# Minibinder edits against a Bacillaceae DNA endonuclease

The target is a DNA endonuclease from Bacillaceae; the sequence shown may be only one of its domains.

Target sequence: MFANLNEVQTNVLIASIIGDGELTKLYKGSRRKNSSYREHYGKNQKAYREWKADLMGGLFYITAQSQTLRSGSNPLFTQLLKLFYVENGAKTIPKSMLDYCKLNYFLAVLYMDDGTLSITHRVNHINKKIYLTPQIYLYLQNYTSEDLTLLKNHIKNTFEIHLHLASRKDGNGLILRTTSVKQTFLFLNKIENITKTCPSMYYKTNWFYRLKQEKVK

Starting binder, a 63-residue minibinder: MSDYDFDLPTEEEAQTEEEQEAVLRRYLDLVRRAQEAGDAVSPAAWDRLTSSMQSFIDWLARQ

Computed backbone of the complex, before any changes:
């Protein structure tokens, strides 16, 4: 399936489809023979999409006017459409695709697409001390608990990172998050060397800067 | 004026999973105390803290 992609490109592509990417549907009467890739981005995130395009070796290009990272029509995306999308059009996480995802590039792209480092202040109600609590969140709100369990288990088995599946308080879907300080820093450690190569996104893994800038209220 | 003297943890204090978590929480408490101390913490003192913490995280990743 990925014969024309190297391993980095395969990991980046699968992470991107799970994250911010979408595959165009083929409609009856369409002049295009195959599906294509689309990934919309906010005005401040063009550099990140240029970084993806550079990694993908000409498979992707940017249409800046529409703020979209995209591909042309390609049989690869027609195959991926059938794997990632069910008949009603919902996106899923196929286990067969996760089996390709063994590089830290997978975690890095997933985190840069949908992740955040949250640093909260917690009060110990007994001793009244305030302490910092860093956590990783992956906002994967459109997936089922079954799909996110597959992803969680893959990340544990492949990267030795333990994530917890939880619901958002506002009812807007499911998340994966770390539950210990150790797992937060191990996650960041896995991917920091990759995020460094994308300077506009390095802030998301630079824990020292984030902790140093965090003010106690 | 004396620089901040951090009581930096060692890897010998982190042999179990529970101890590893506790050491990381000690590092976070040191960061917080350094923020509260403000200008009393020199750039060199900050570098010693962050280098120690990063070395510990690198060690954890090898365990």
């Amino acid at each position: 399936m990925f014969a024309n992609l190297n391993e980095v490109q395969t990991n980046v592509l699968i992470a991107s489809i799970i994250g911010d990417g979408e595959l165009t549907k083929l409609y009856k009467g369409s002049r295009r023979k195959n599906s294509s890739y689309r990934e919309h981005y906010g005005k401040n995130q063009k550099a990140y999409r240029e970084w993806k395009a550079d990694l993908m070796g000409g498979l992707f290009y940017i249409t800046a006017q529409s703020q979209t990272l995209r591909s042309g029509s390609n049989p690869l995306f027609t195959q991926l459409l059938k794997l990632f999308y069910v008949e009603n059009g919902a996106k899923t996480i196929p286990k067969s695709m996760l089996d390709y995802c063994k590089l830290n590039y997978f975690l890095a792209v997933l985190y840069m697409d949908d992740g955040t480092l949250s640093i909260t202040h917690r009060v110990n109600h007994i001793n009244k001390k305030i302490y910092l609590t860093p956590q990783i969140y992956l906002y994967l709100q459109n997936y089922t608990s079954e799909d996110l369990t597959l992803l969680k288990n893959h990340i544990k088995n492949t990267f030795e990172i333990h994530l917890h599946l939880a619901s958002r308080k506002d009812g807007n879907g499911l998340i994966l998050r770390t539950t210990s300080v150790k797992q937060t820093f191990l996650f960041l450690n896995k991917i920091e060397n990759i995020t460094k190569t994308c300077p506009s996104m390095y802030y998301k893994t630079n824990w020292f800067y984030r902790l140093k800038q965090e003010k106690v209220k | 004026m004396s620089d901040y003297d951090f009581d930096l943890p060692t890897e010998e204090e982190a042999q179990t999973e529970e101890e590893q978590e506790a050491v990381l929480r000690r590092y976070l408490d040191l960061v917080r105390r350094a923020q509260e101390a403000g200008d009393a913490v020199s750039p060199a003192a900050w570098d010693r803290l962050t280098s120690s913490m990063q070395s510990f995280i690198d060690w954890l990743a090898r365990q």

Every structure here, and every verdict on whether an edit helped or hurt binding, was computed and has not been tested by measurement.

## Trial 1: Asp58 to Ala

Asp58 sits on the binder's second helix, where it hydrogen-bonded to target Asn189. The edit cut this charged side chain back to a small methyl group.

The edit was predicted to be advantageous, and Ala58 entered the running best. Ala58 made no steady contact with the target, so the gain came despite a lost hydrogen bond. Perhaps that bond did not repay the cost of holding a charged group at the interface.

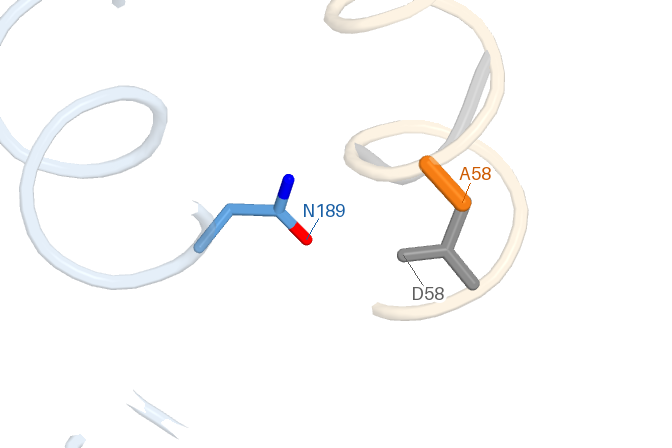
Close-up of Asp58 to Ala, with the old side chain in gray, the new one in orange and target Asn189 in blue. Dashes in these pictures mark polar contacts in a single prediction; the text counts only contacts that most of the models share.

## Trial 2: Arg25 to Lys, Leu28 to Phe, Leu60 to Ile

On the first helix, Arg25 lay against target Val181, and Leu28 sat among target Pro134, Val181, Phe185 and Leu211. Leu60, on the second helix, rested on target Lys182. All three edits kept the general character of the side chain: positive, hydrophobic and hydrophobic.

By the model, this variant was far less likely to bind than the running best, which stayed unchanged. The prediction settled on no reliable placement, so there are no new contacts to interpret, and the edits cannot be separated here.

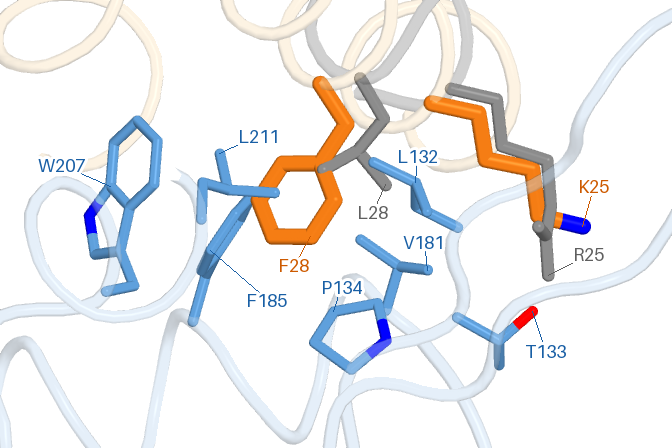
Close-up of Leu28 to Phe and Arg25 to Lys, near target Val181, Phe185, Pro134 and Leu211.

## Trial 3: Glu21 to Tyr, Arg32 to Val, Ala58 to Arg

Glu21, on the first helix, hydrogen-bonded to the backbone of target Val181 and Lys182 and touched Ser180. Further along, Arg32 hydrogen-bonded to the backbone of target Ile130. Ala58 had no steady contact. The edits removed one negative and one positive charge and put a long, positive side chain at 58.

Predicted affinity was far lower, and the running best was kept. No dependable binding pose emerged. Losing the polar groups at 21 and 32 may have contributed, but the trial does not show which edit mattered.

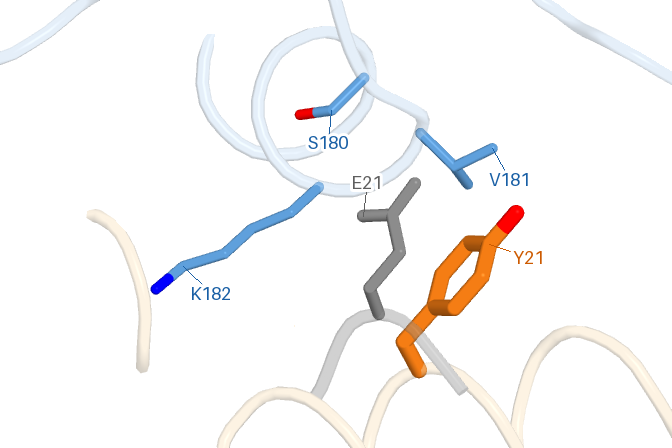
Close-up of Glu21 to Tyr, with the variant laid onto the earlier design's pose beside target Ser180, Val181 and Lys182.

## Trial 4: Arg32 to Glu, Glu36 to Arg, Met53 to Tyr

Arg32 still held the backbone of target Ile130. Glu36, near the end of the first helix, only grazed target Val216. Met53, on the second helix, packed against target Phe185 and Trp207. The edits reversed the charge at 32 and 36 and put an aromatic ring at 53.

Together they were expected to enhance affinity, and all three joined the running best. Glu32 hydrogen-bonded to target His121 and lay against Leu132, while Tyr53 kept Phe185 and Trp207 and added Phe208. Arg36 found no steady partner. The aromatic ring at 53 probably suits these aromatic neighbors, but the gain belongs to the set, not to any one edit.

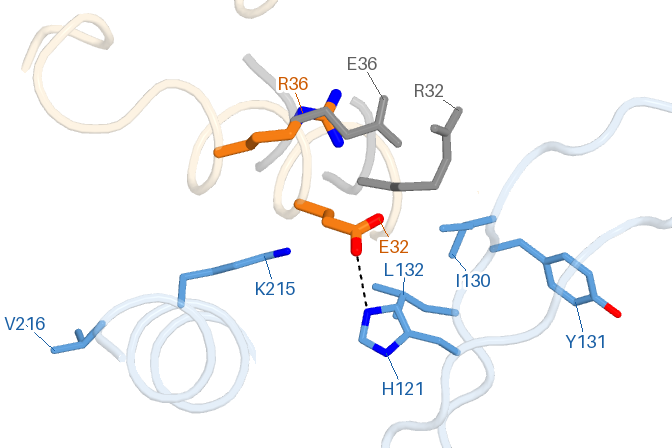
Close-up of Arg32 to Glu and Glu36 to Arg, near target His121, Ile130, Leu132 and Val216.

## Trial 5: Glu21 to Gln

Glu21 now hydrogen-bonded to target Ser180 as well as to the backbone of Val181 and Lys182, and packed on the latter two. Gln is nearly the same size and still polar, but carries no charge.

Even so, the edit was predicted to be severely damaging, and Glu21 stayed. The model found no trustworthy pose for the variant. Since size hardly changed, the negative charge itself probably matters, plausibly because positively charged Lys182 is so close.

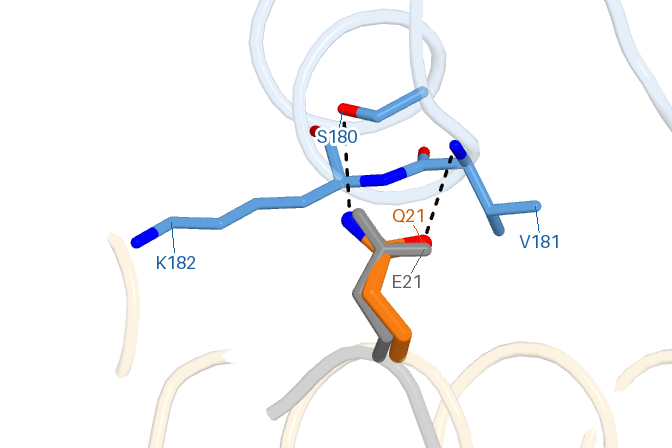
Close-up of Glu21 to Gln, beside target Ser180, Val181 and Lys182.

## Trial 6: Thr50 to His

Thr50, on the second helix, made only slight contact with target Phe208. The edit replaced a small side chain with a larger, ring-bearing one.

Predicted affinity was far higher, and His50 was carried forward. It packed firmly against Phe208, and binder Trp46 regained contact with target Lys212. Some contacts were given up: Glu32 with His121, Gln35 with Leu211, and Tyr53 with Phe208. The likeliest reason for the gain is the broader surface His offers to the aromatic ring of Phe208.

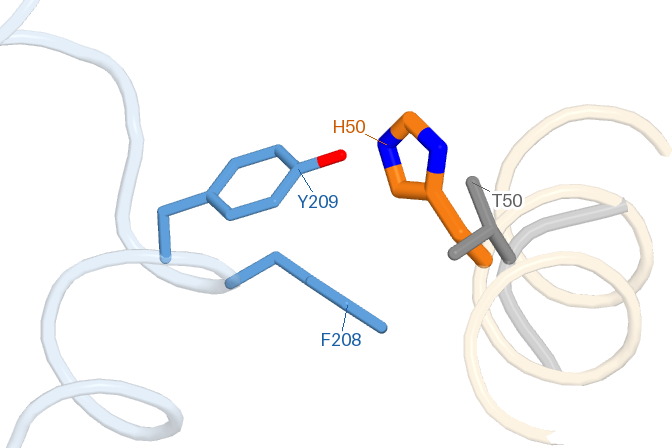
Close-up of Thr50 to His, facing target Phe208 and Tyr209.

## Trial 7: Glu17 to Asp

Glu17, early in the first helix, formed a salt bridge with target Lys182 and packed along it. Asp keeps the charge on a shorter side chain.

The edit was predicted to be tolerated, with affinity about the same, so the running best kept Glu17. Asp17 retained the salt bridge but lost the packing. Keeping the charge was probably enough here.

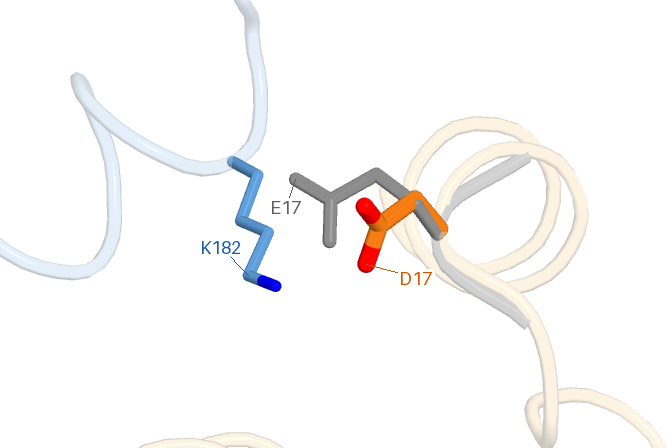
Close-up of Glu17 to Asp, beside target Lys182.

## Trial 8: Glu21 to Asp, Leu49 to Lys, Ile57 to Phe

Glu21 held the backbone of target Val181 and Lys182. On the second helix, Leu49 packed on target Phe208, and Ile57 on Phe185 and Asn189. The edits shortened an acid, put a charge in place of a hydrophobic side chain, and enlarged another hydrophobic one.

This combination was expected to reduce affinity greatly, and none of it was kept. With no reliable pose, its contacts cannot be read. A charged Lys facing Phe208 is a plausible problem, though the blame could lie with any of the three.

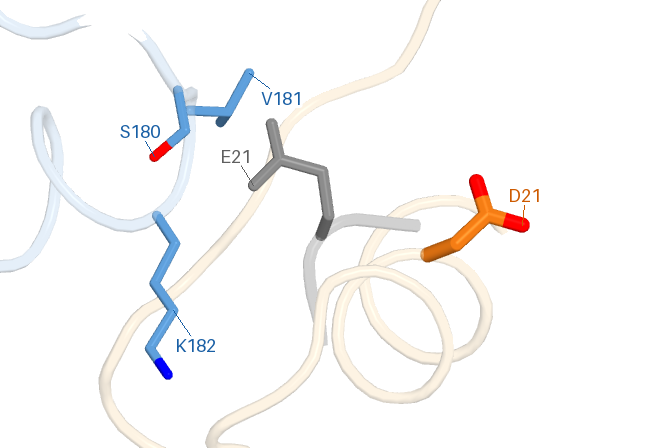
Close-up of Glu21 to Asp, with the variant laid onto the earlier design's pose beside target Ser180, Val181 and Lys182.

## Trial 9: Trp46 to Tyr, His50 to Met, Tyr53 to Trp

These residues line one stretch of the second helix. Trp46 packed on target Phe208 and Lys212, His50 on Phe208, and Tyr53 on Phe185 and Trp207.

By the model, the variant was far less likely to bind, and the running best stood. This time a pose could be read: Met50 and Trp53 kept their predecessors' contacts, but Tyr46 had no steady one. Elsewhere, Leu24 lost Phe185 and Glu32 lost Leu132. The smaller ring at 46 may have left a gap, though the edits were not tested apart.

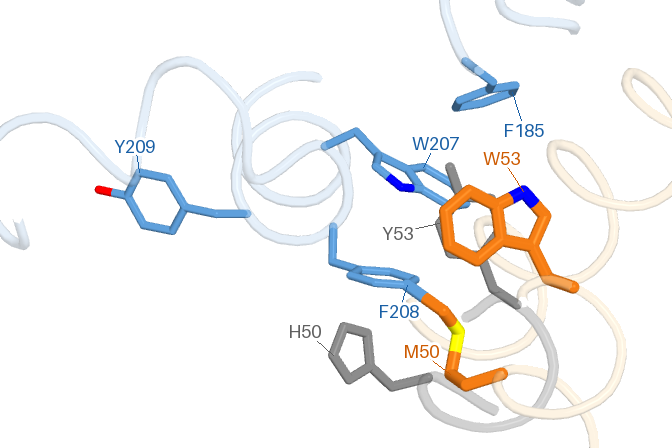
Close-up of Tyr53 to Trp and His50 to Met, near target Phe185, Trp207 and Phe208.

## Trial 10: Leu24 to Tyr

Leu24, on the first helix, packed among target Val181, Lys182 and Phe185. Tyr brings a bulkier ring and a polar hydroxyl.

The edit was predicted to be strongly damaging, so Leu24 remained. No confident arrangement was found. Either the added bulk or the added polarity may be unwelcome here.

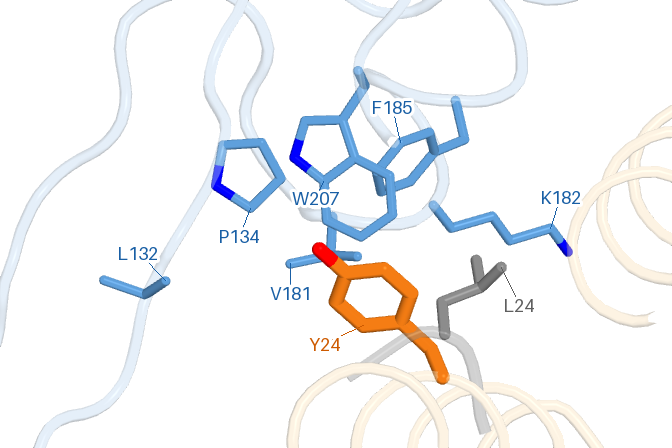
Close-up of Leu24 to Tyr, near target Val181, Lys182 and Phe185.

## Trial 11: Leu28 to Gln

Leu28, one turn further along, now packed against target Leu132, Pro134, Phe185 and Trp207. Gln is similar in size but polar.

Predicted affinity fell steeply, and Leu28 was retained. The model gave no dependable pose. A polar side chain probably pays a price among such hydrophobic neighbors without packing as well.

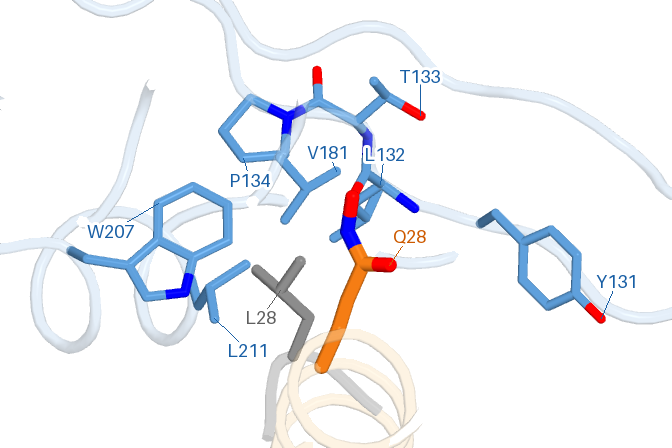
Close-up of Leu28 to Gln, near target Leu132, Pro134 and Trp207.

## Trial 12: Leu28 to Phe

The same Leu28 was exchanged for Phe, which stays hydrophobic but is larger and aromatic.

This edit, too, was expected to reduce affinity greatly, and the running best did not change. Phe28 kept all of Leu28's contacts and added target Ile119 and Leu211, while Arg25 exchanged the backbone of Leu132 for Thr133. The contacts therefore do not explain the loss; a poor fit for the larger ring is one possibility.

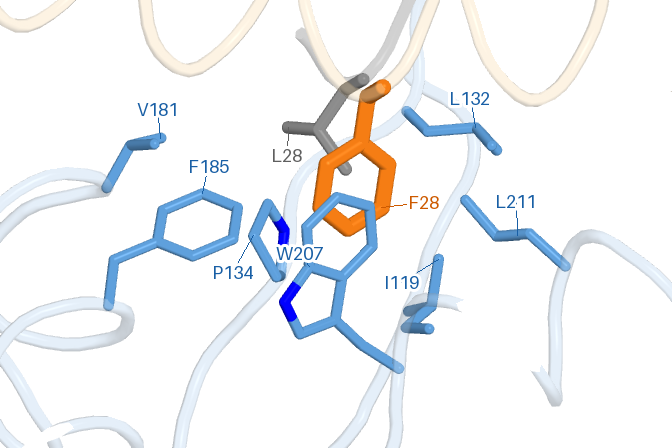
Close-up of Leu28 to Phe, among target Ile119, Leu132, Pro134, Phe185, Trp207 and Leu211.

## Trial 13: Arg36 to Asn

Arg36, near the end of the first helix, had come to rest against target Val216. Asn is shorter and uncharged.

The model predicted essentially no change, and Arg36 stayed. Asn36 hydrogen-bonded to target Lys215 instead. Nearby, Glu32 regained His121, while Gln35 touched Lys215 but let go of the Glu214 backbone. These exchanges may simply have balanced out.

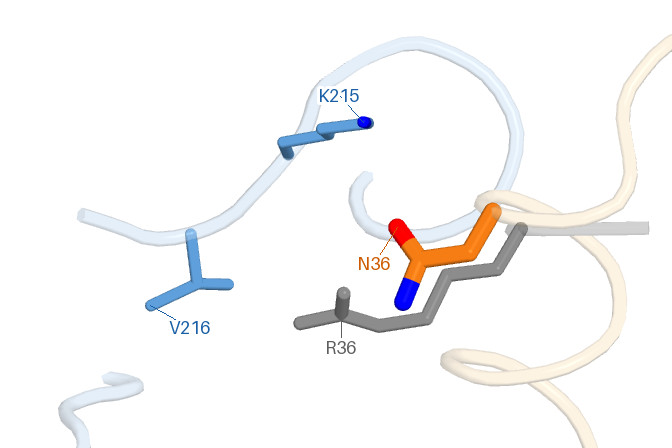
Close-up of Arg36 to Asn, near target Lys215 and Val216.

## Trial 14: Ala61 to Ser

Ala61, near the end of the second helix, had only marginal contact with target Leu186 and Asn189. Ser adds a small hydroxyl.

Predicted affinity was about the same, and Ala61 was kept. Ser61 made the same marginal contact, which fits a position at the edge of the interface.

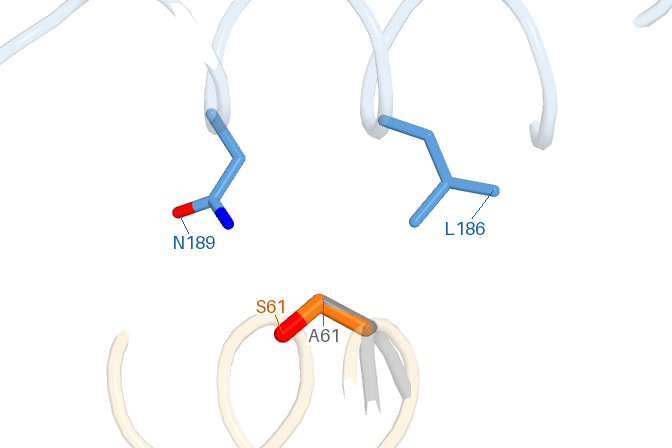
Close-up of Ala61 to Ser, near target Leu186 and Asn189.

## Trial 15: Gln35 to Met, Leu49 to Tyr, Leu60 to Met

Gln35, on the first helix, packed on target Lys212 and hydrogen-bonded to the backbone of Glu214. On the second, Leu49 packed on Phe208, and Leu60 on Lys182 and Leu186.

The set was predicted to be highly damaging, leaving the running best intact. No reliable pose was available, and the edits cannot be told apart. The new side chains differ in shape from the old ones, which may have upset the packing.

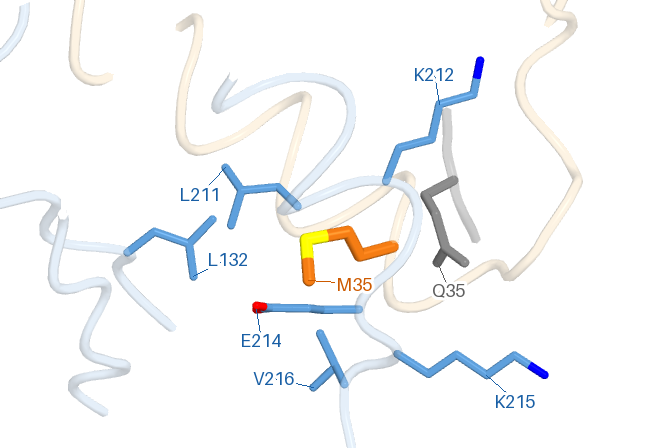
Close-up of Gln35 to Met, near target Lys212, Glu214 and Val216.

## Trial 16: Arg25 to Glu, Gln35 to Ala, Arg36 to Glu

Arg25 hydrogen-bonded to the backbone of target Leu132 and packed on Val181. Gln35 held the Glu214 backbone and lay on Lys212, and Arg36 rested on Val216. Two charges were reversed and one polar side chain was trimmed.

The combination was predicted to be tolerated, with no clear change, so it was not adopted. Glu25 still packed on Val181 and Ala35 on Lys212, but Glu36 had no steady contact. Glu32 regained His121. The lost hydrogen bonds were apparently not essential.

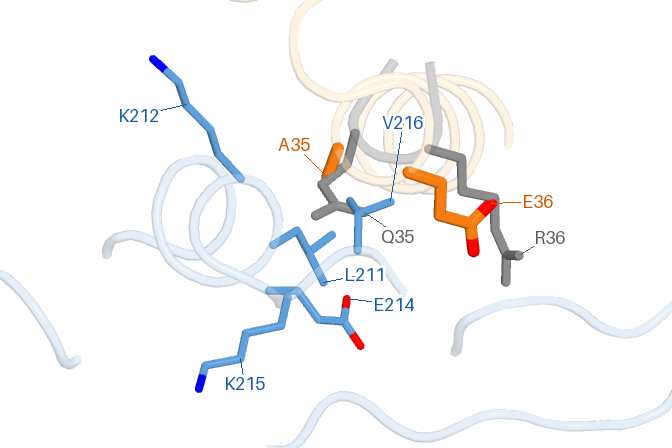
Close-up of Gln35 to Ala and Arg36 to Glu, near target Lys212, Glu214 and Val216.

## Trial 17: Glu32 to Ser, Gln35 to Glu, Ile57 to Pro

Glu32 packed on target Leu132, Gln35 on Lys212 with its bond to the Glu214 backbone, and Ile57 on Phe185 and Asn189. Ile57 lies within the second helix.

By the model, binding was far less likely, and the running best was unchanged. No confident pose resulted. Pro commonly disrupts helices, so it is a reasonable suspect, but the other edits were not isolated.

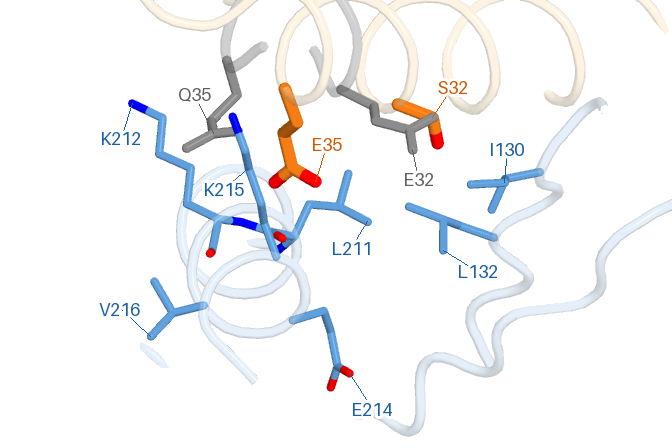
Close-up of Gln35 to Glu and Glu32 to Ser, near target Leu132, Lys212 and Glu214.

## The overall best

The overall best is the design from the Thr50 to His trial. It carries Ala58, Glu32, Arg36, Tyr53 and His50, and its predicted affinity is far higher than the starting binder's.

Overall best binder: MSDYDFDLPTEEEAQTEEEQEAVLRRYLDLVERAQRAGDAVSPAAWDRLHSSYQSFIAWLARQ

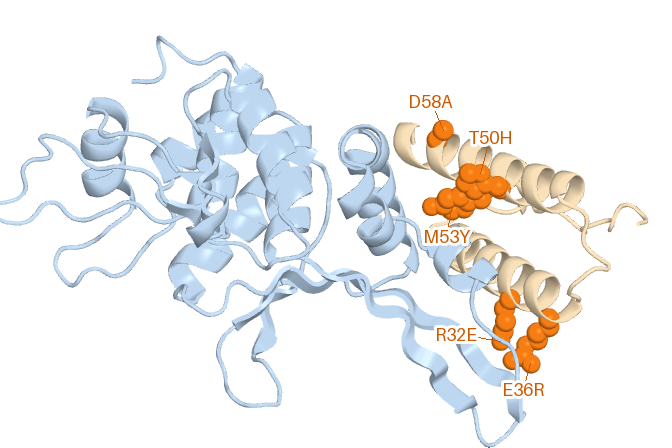
The whole final complex, with the target in pale blue, the binder in pale orange and the side chains that differ from the start as orange spheres.

## What this target wants from a binder

The predictions favor a first helix that pairs acids with a hydrophobic ridge. Glu21 is the most demanding acid: removing only its charge was predicted to be severely damaging. At 17, either acid serves beside Lys182. Leu24 and Leu28 should stay Leu; Tyr at 24, and Gln or Phe at 28, each failed alone, so added contacts are no guarantee of a gain.

On the second helix, the predictions favor a ring at 50 against Phe208. Tyr53 suits Phe185 and Trp207, and Trp46 covers Phe208 and Lys212, but the evidence for both comes from combined edits. Hydrophobic side chains at 49, 57 and 60 are the cautious choice for the same reason, and Pro is best avoided inside the helix.

There is more freedom at 36 and 61, and probably at 25 and 35, where one combined change was tolerated although others including those positions were not. Position 58 favors a small, uncharged Ala over Asp; Arg there was tried only in company. Glu32 came in with a successful set, but its own share remains unknown.